Refining a nanobody against a Myxococcota response regulator

The starting design was a nanobody modeled against a response regulator from Myxococcota, lying across a helical face and an adjoining loop. Residues are numbered sequentially along each chain, without an antibody numbering scheme. All structures and binding outcomes here were computed, and none was measured.

Target: MRILVVEDQDSIRKMIEALVQARGYSVTAVANGAKAIDVATTDPPKLVLLDLMLPGQYDGFEVCRRLRADPTTRSIPVIIISALDDPDSRAKATDAGANAYYTKPFSPIALLKEIERQVGAG

Starting nanobody: QVQLVESGGGLVQAGGSLRLSCAASGSSSRFVVTGWYRQAPGKQRELVAAITNDGDTQYADSVKGRFTLSRDNAKNTVYLQMNSLKPEDTAVYYCNVINPLEYWGQGTQVTVSS

Folding the sequences together gives this model.
């Protein structure tokens, strides 16, 4: 069972990897939106953890929108993890099709439970 | 069966320091992520800080610059150094470990008087 992690900050990415690997998930980690879309469409994961603030061509909102537009990836659960905490960013993430939203710094155990809930829901 | 023992709590004046310890017993496994959480009366439990076995850390904004996590993998122990304590830091502090199961300590009371 594979999780795609889209996060450009090393320490946050490594903490997420440690969490999910401890529960037996395999992880693909990428640091930008274009790579995230490429990986997700080529080898669809069970779930995507997605930062909204990504370098390069696609921010996390656009990544989420593109995943929802493609039949290959449109049903994959997307959990947002972002430094943005304002209502407009939360609304934009919901409109782009995100399933849940967590702000940084995040509770490791709360995030892990949300991942398990989303994967279990199908 | 892993048991987590928190120690180092107590009563301290504002501006003071405490060092909390979270020691694991009954297991030879190295822990993957260790977190400190706290719960004040009438409030929800919140993250204070977390550390991976490789030293990657995360701190709540309210404690950045005042609290420092460190660990001693040989002793299966994680430390939370709490400096410049404020009355708002008063809470029961809980150690949490993920590997691969979830384990919680019983909690240690920290009280910061003004």
């Amino acid at each position: 069972m594979r999780i795609l992690v889209v996060e450009d900050q090393d320490s946050i990415r490594k903490m997420i990897e440690a969490l999910v690997q401890a529960r037996g998930y395999s992880v693909t980690a990428v640091a930008n939106g274009a790579k995230a879309i490429d990986v997700a469409t080529t080898d669809p994961p069970k779930l995507v953890l997605l930062d909204l603030m990504l370098p390069g061509q696609y921010d996390g909102f656009e990544v989420c929108r593109r995943l929802r537009a493609d039949p290959t990836t449109r049903s994959i659960p997307v959990i947002i993890i972002s430094a943005l905490d304002d209502p407009d960013s939360r609304a934009k993430a919901t409109d782009a099709g995100a399933n849940a939203y967590y702000t940084k710094p995040f509770s490791p155990i709360a995030l892990l439970k949300e991942i398990e809930r989303q994967v279990g829901a199908g | 069966q892993v048991q987590l023992v928190e120690s180092g709590g107590g009563l301290v004046q504002a501006g003071g320091s405490l060092r909390l310890s979270c020691a694991a017993s009954g297991s030879s496994s190295r822990f993957v992520v260790t977190g400190w959480y706290r719960q004040a009366p009438g409030k929800q439990r919140e993250l204070v800080a977390a550390i991976t076995n490789d030293g990657d850390t995360q701190y709540a904004d309210s404690v950045k610059g005042r609290f420092t996590l460190s660990r001693d993998n040989a002793k299966n122990t994680v430390y939370l150094q709490m400096n410049s304590l404020k009355p708002e830091d008063t809470a029961v502090y809980y150690c949490n470990v993920i590997n691969p199961l979830e384990y919680w300590g019983q909690g240690t009371q920290v009280t910061v008087s003004s």

The binder's V33, L47, A50 and I98 gathered around target P108, while framework Y37 hydrogen-bonded to target S107 and the backbone of I109. CDR1 rested on target A18 and A22, CDR2 covered K14 and M15, and CDR3 reached R23 and K113. Each variant was built on the template, the best design so far, and compared with it.

The prediction for T52→R/Y59→W, both in CDR2, was much weaker binding. T52 had rested on target M15, and Y59 had only grazed target P105. The variant could not be placed reliably. A long, charged arginine may have fitted poorly against the methionine, but the two replacements were not separated.

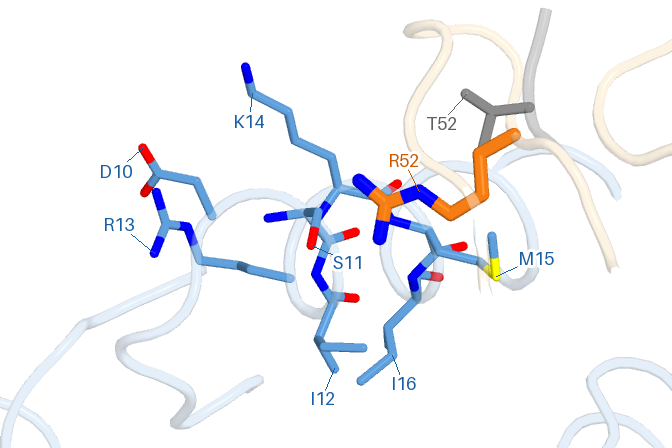
T52→R overlaid on the earlier pose near target K14 and M15, with the old side chain gray, the new one orange and target residues blue. Only one of the repeated predictions is pictured each time, with dashes for its possible hydrogen bonds; the text follows the consensus of the predictions, so the two can differ.

With P100→L introduced in CDR3, the computed verdict for binding was improvement. The backbone hydrogen bond from this position to target R23 persisted, and binder N99 added another. The binder's V33 also reached target A18, and its I98 reached L19. Leucine made no notable contact through its side chain, so removing proline's rigid ring probably let the loop settle. This variant became the template.

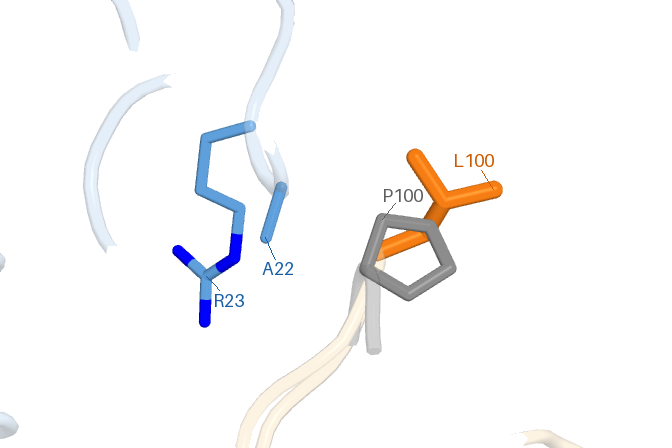
P100→L beside target A22 and R23.

When V32→N/D56→F was modeled, the complex was stabilized. In CDR1, valine had lain against target A18 and A22, which asparagine only brushed. In CDR2, aspartate had touched target K14, whereas phenylalanine covered both K14 and S11. Binder V33 also gained target M15. An aromatic ring can lie along the hydrocarbon stem of a lysine, a plausible benefit, although the gain belonged to the pair. Both replacements were carried forward.

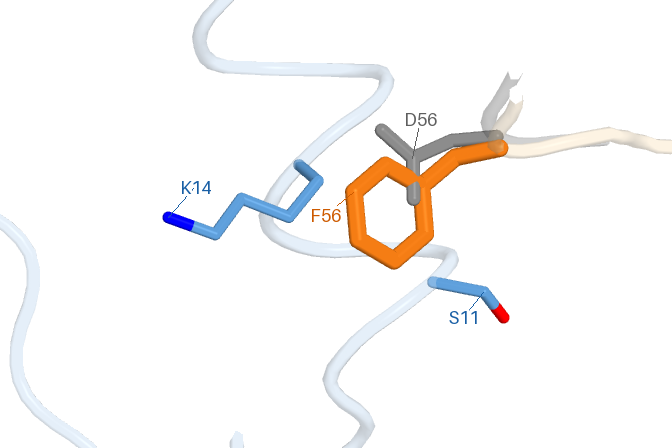
D56→F beside target S11 and K14.

Q58→M/N99→G was predicted to strengthen binding. In CDR2, glutamine had contacted target P105 and F106 and hydrogen-bonded to the F106 backbone. Methionine gave up that bond but touched I12, M15 and P108 as well, as suits a flexible, nonpolar chain in a hydrophobic patch. In CDR3, glycine kept the backbone bond to target R23 and may have eased the turn. Either could have contributed, and both entered the template.

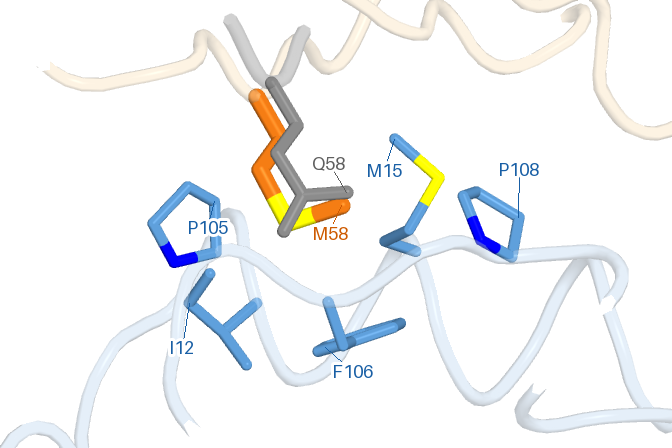
Q58→M among target I12, M15, P105, F106 and P108.

With T52→L alone, the computed verdict was severe impairment. Threonine had by now nestled against target M15 and A18, and with leucine the model found no dependable arrangement. Since leucine is chemically well suited to such neighbors, the likelier problem was size or shape, which would also fit the earlier arginine variant.

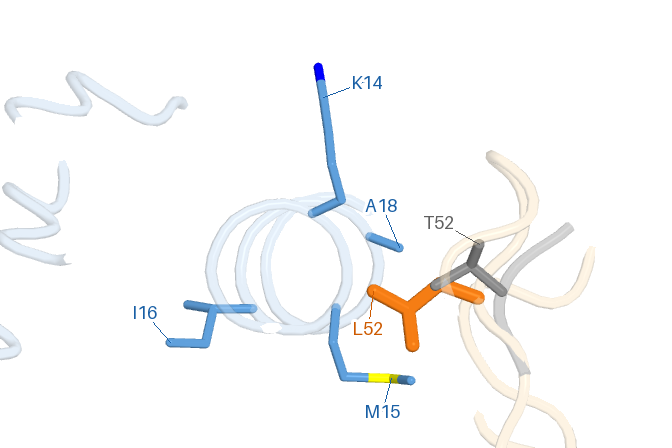
T52→L overlaid on the earlier pose near target M15 and A18.

Modeling A50→T/Y59→R in CDR2 greatly destabilized the complex. Threonine touched target M15 and P108 as alanine had, and arginine, like tyrosine, merely skimmed P105. Framework W104, which lay on target I109 in the template, lost that contact. A branched, polar group may have crowded the space around alanine, but the contacts did not reveal which replacement was responsible.

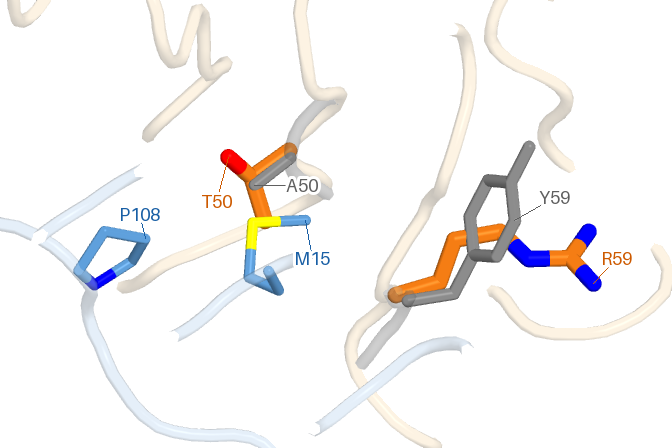
A50→T/Y59→R, with target M15 and P108.

The expectation for I51→N in CDR2 was weaker binding. Neither side chain did more than graze target M15, yet the binder lost contacts from Y37 to target S107, A50 to M15 and M58 to I12. This position usually points into a nanobody's core, so a polar residue probably unsettled the strand that presents its neighbors.

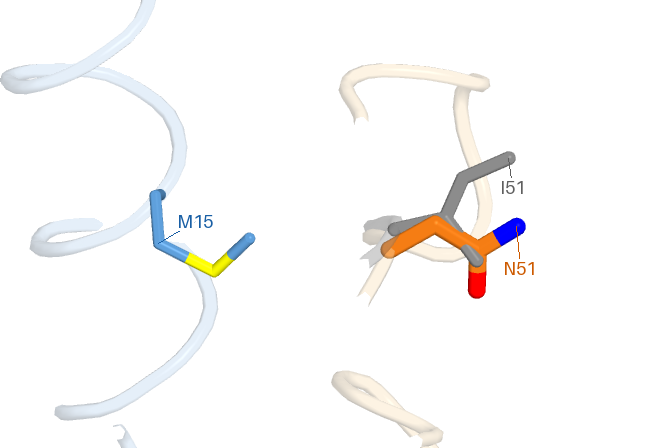
I51→N near target M15.

Introducing N32→V/L100→Y impaired predicted binding. In the current template, N32 hydrogen-bonded to the backbone of target A18 and leaned on A22. Valine touched both but could not form the bond. Tyrosine preserved the CDR3 backbone link to target R23, while binder V33 and T52 both slipped off A18. Either replacement might have caused the decline.

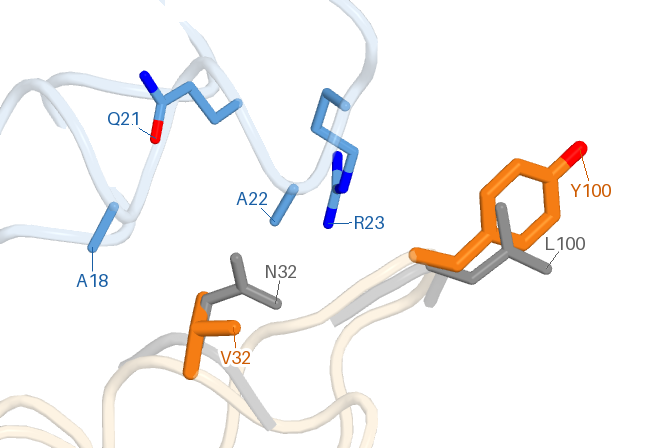
N32→V/L100→Y near target A18, Q21, A22 and R23.

When N32→L/F56→D was modeled, the complex was strongly destabilized. Leucine kept target A22 but lacked the bond to A18, and aspartate kept K14 but gave up S11. Binder A50 lost target P108, though I98 gained L112. An acid beside a lysine might look attractive, but this result was consistent with the ring serving better, with leucine's share unresolved.

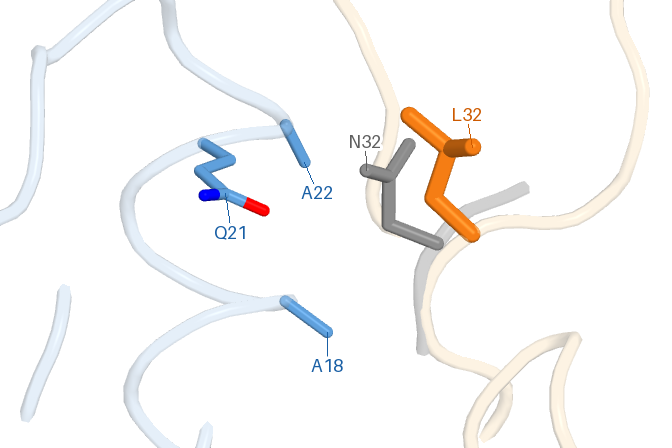
N32→L near target A18, Q21 and A22.

L101→I/E102→Y in CDR3 was predicted to weaken binding sharply. L101 had only brushed target R23, but E102 had formed a salt bridge with it and lain against I109. Neither new residue held a lasting contact. Binder N32 also let go of target A18 and A22, and Y37 lost its bond to S107. Removing the negative charge was the likelier cause, though it was not isolated.

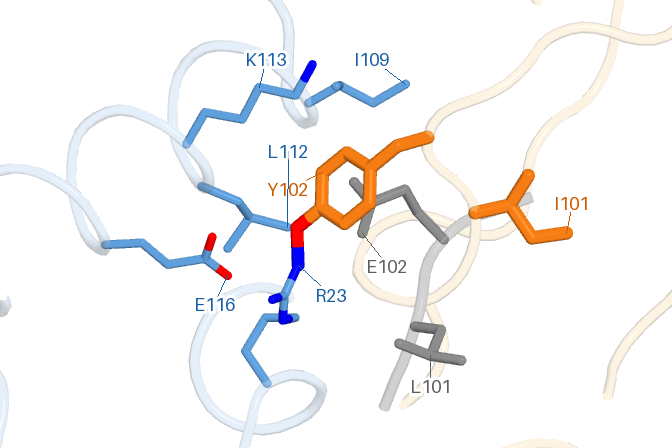
L101→I/E102→Y near target R23, I109 and K113, with the old binder overlaid on the new pose.

For I51→L/T57→W in CDR2, the computed verdict was impairment. Both positions remained marginal to target M15, and position 57 lost its faint touch on S11. These contacts explained little. Altered packing within the nanobody was one possibility.

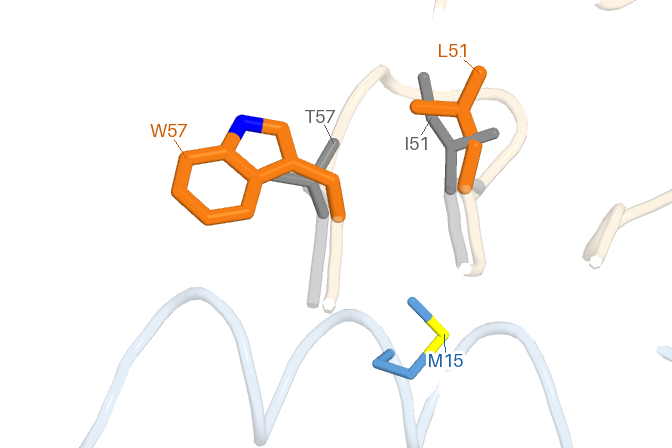
I51→L/T57→W near target M15.

When E102→D was modeled, the complex was essentially unaffected. The shorter acid kept the salt bridge to target R23 and the contact with I109, and added a bridge to K113. Binder I98 gained target L112, while M58 lost I12. Charge thus seemed to matter more than length here, and the extra bridge brought no clear advantage. The template kept glutamate.

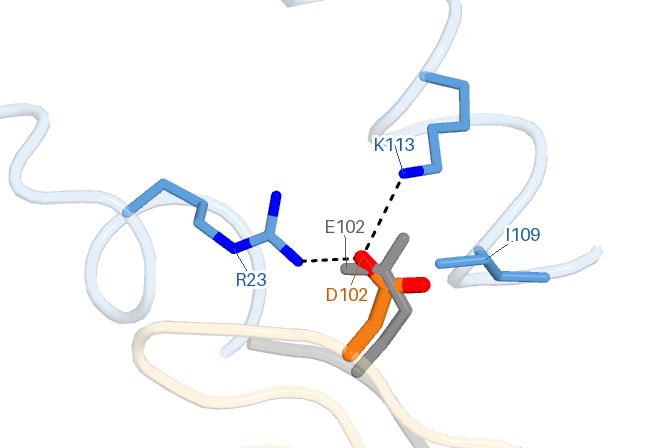
E102→D with target R23, I109 and K113.

The prediction for T52→W/M58→Y was far weaker binding. Threonine's fit against target M15 and A18 and methionine's spread over the neighboring hydrophobic patch gave way to no trustworthy pose. Tryptophan matched the pattern of larger residues faring badly at position 52, so tyrosine could not be judged separately.

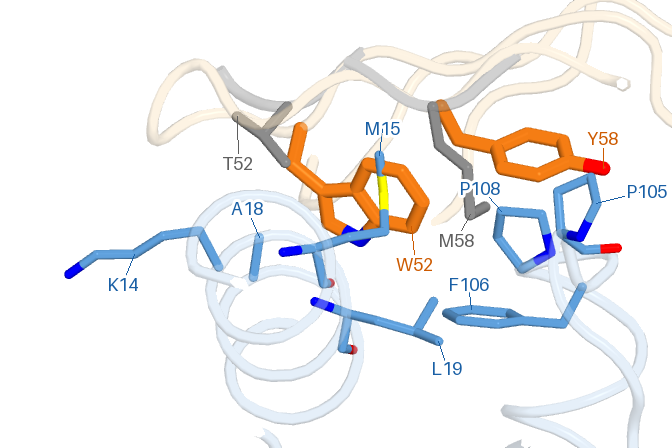
T52→W/M58→Y overlaid on the earlier pose near target M15, A18, P105, F106 and P108.

Introducing N32→V/L100→R left computed binding about the same, and the template was retained. Valine again traded the bond to target A18 for packing on A18 and A22, and binder V33 and T52 again lost A18. Arginine kept the backbone bond to target R23. The N32→V/L100→Y variant had shown the same contact changes, so its decline pointed to tyrosine, for reasons the contacts did not show.

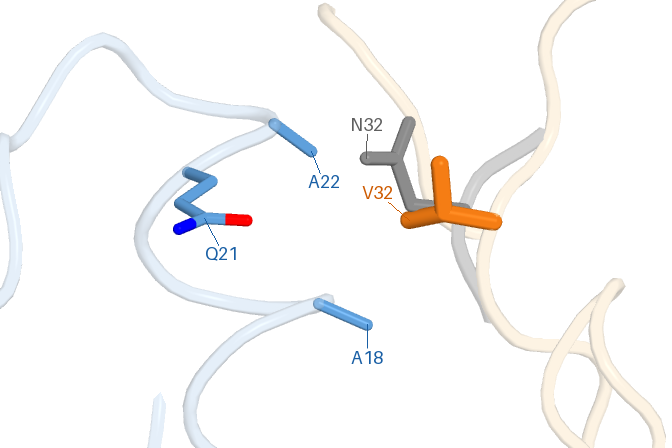
N32→V near target A18, Q21 and A22.

Modeling N32→R/Y59→F left the complex much as it was. Arginine lay across target A18 and A22 without asparagine's hydrogen bond, and phenylalanine grazed P105 as tyrosine had. Neither that bond nor the tyrosine hydroxyl appeared essential. The template stayed unchanged.

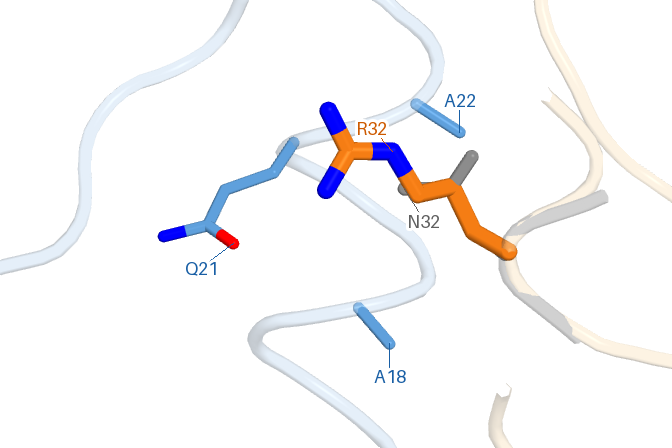
N32→R near target A18, Q21 and A22.

I51→W/I98→V was expected to weaken binding greatly. I51 had scarcely met target M15, whereas I98 in CDR3 had packed against L19, P108 and I109. No reliable pose emerged. Tryptophan may have overfilled the nanobody's core, valine may have fallen short of the target's hydrophobic surface, or both.

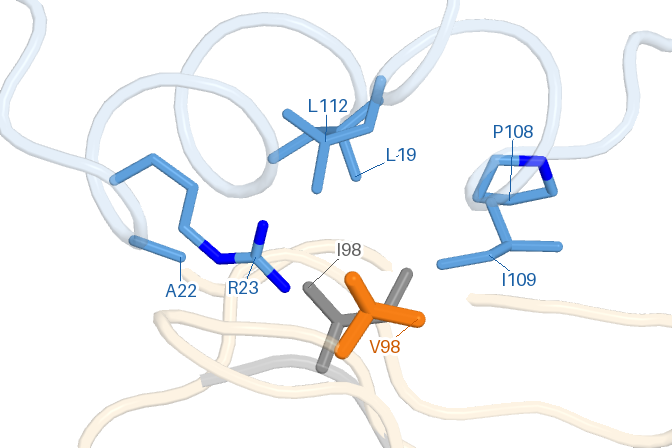
I98→V overlaid on the earlier pose near target L19, P108 and I109.

With N32→V/G99→D introduced, the computed verdict was severe impairment. Valine packed on target A18 and A22 in place of the hydrogen bond, aspartate retained the backbone bond to R23, and binder W104 lost target I109. Since valine had been tolerated alongside R100, suspicion fell on aspartate. The original asparagine had been workable at position 99, so charge may have mattered more than bulk.

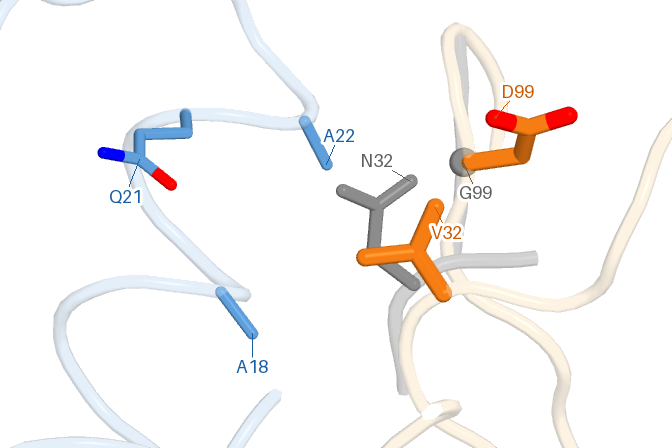
N32→V/G99→D, with target A18, Q21 and A22.

The best design was therefore the template carrying V32→N/D56→F/Q58→M/N99→G/P100→L. It had a confidently modeled interface and was predicted to bind far better than the starting nanobody.

Final nanobody: QVQLVESGGGLVQAGGSLRLSCAASGSSSRFNVTGWYRQAPGKQRELVAAITNDGFTMYADSVKGRFTLSRDNAKNTVYLQMNSLKPEDTAVYYCNVIGLLEYWGQGTQVTVSS

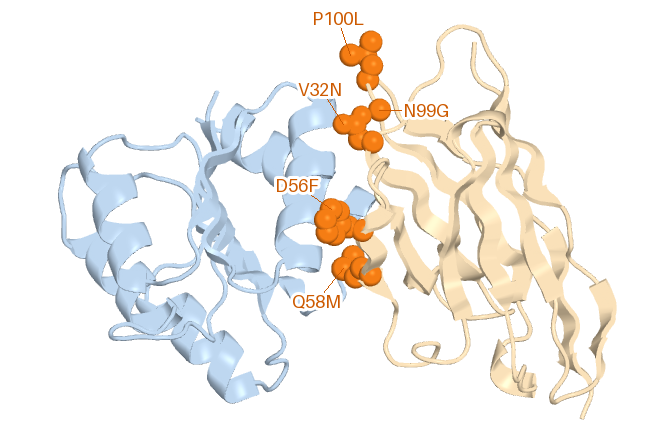
The final complex, with the target pale blue, the binder pale orange and side chains that differ from the start shown as orange spheres.

The predictions favored a binder that covered the target's hydrophobic surface at I12, M15, L19, P108 and I109 with closely fitting nonpolar residues. Binder V33, L47, A50, M58, I98 and W104 supplied that cover, with Y37 adding hydrogen bonds to target S107 and I109. The best design also placed an aromatic ring at position 56 against target S11 and K14. For target R23, the predictions favored an acid of either length at binder position 102 and backbone bonds from G99 and a non-proline residue at 100, where leucine or arginine fared better than tyrosine. Binder position 32 appeared comparatively permissive.

The clearest things to avoid were enlarging binder T52 and putting a polar residue in place of the probably buried I51. On evidence from paired replacements, the predictions also discouraged a larger residue at 50, a shorter one at 98, aspartate at 56 or 99, and loss of the charge at 102.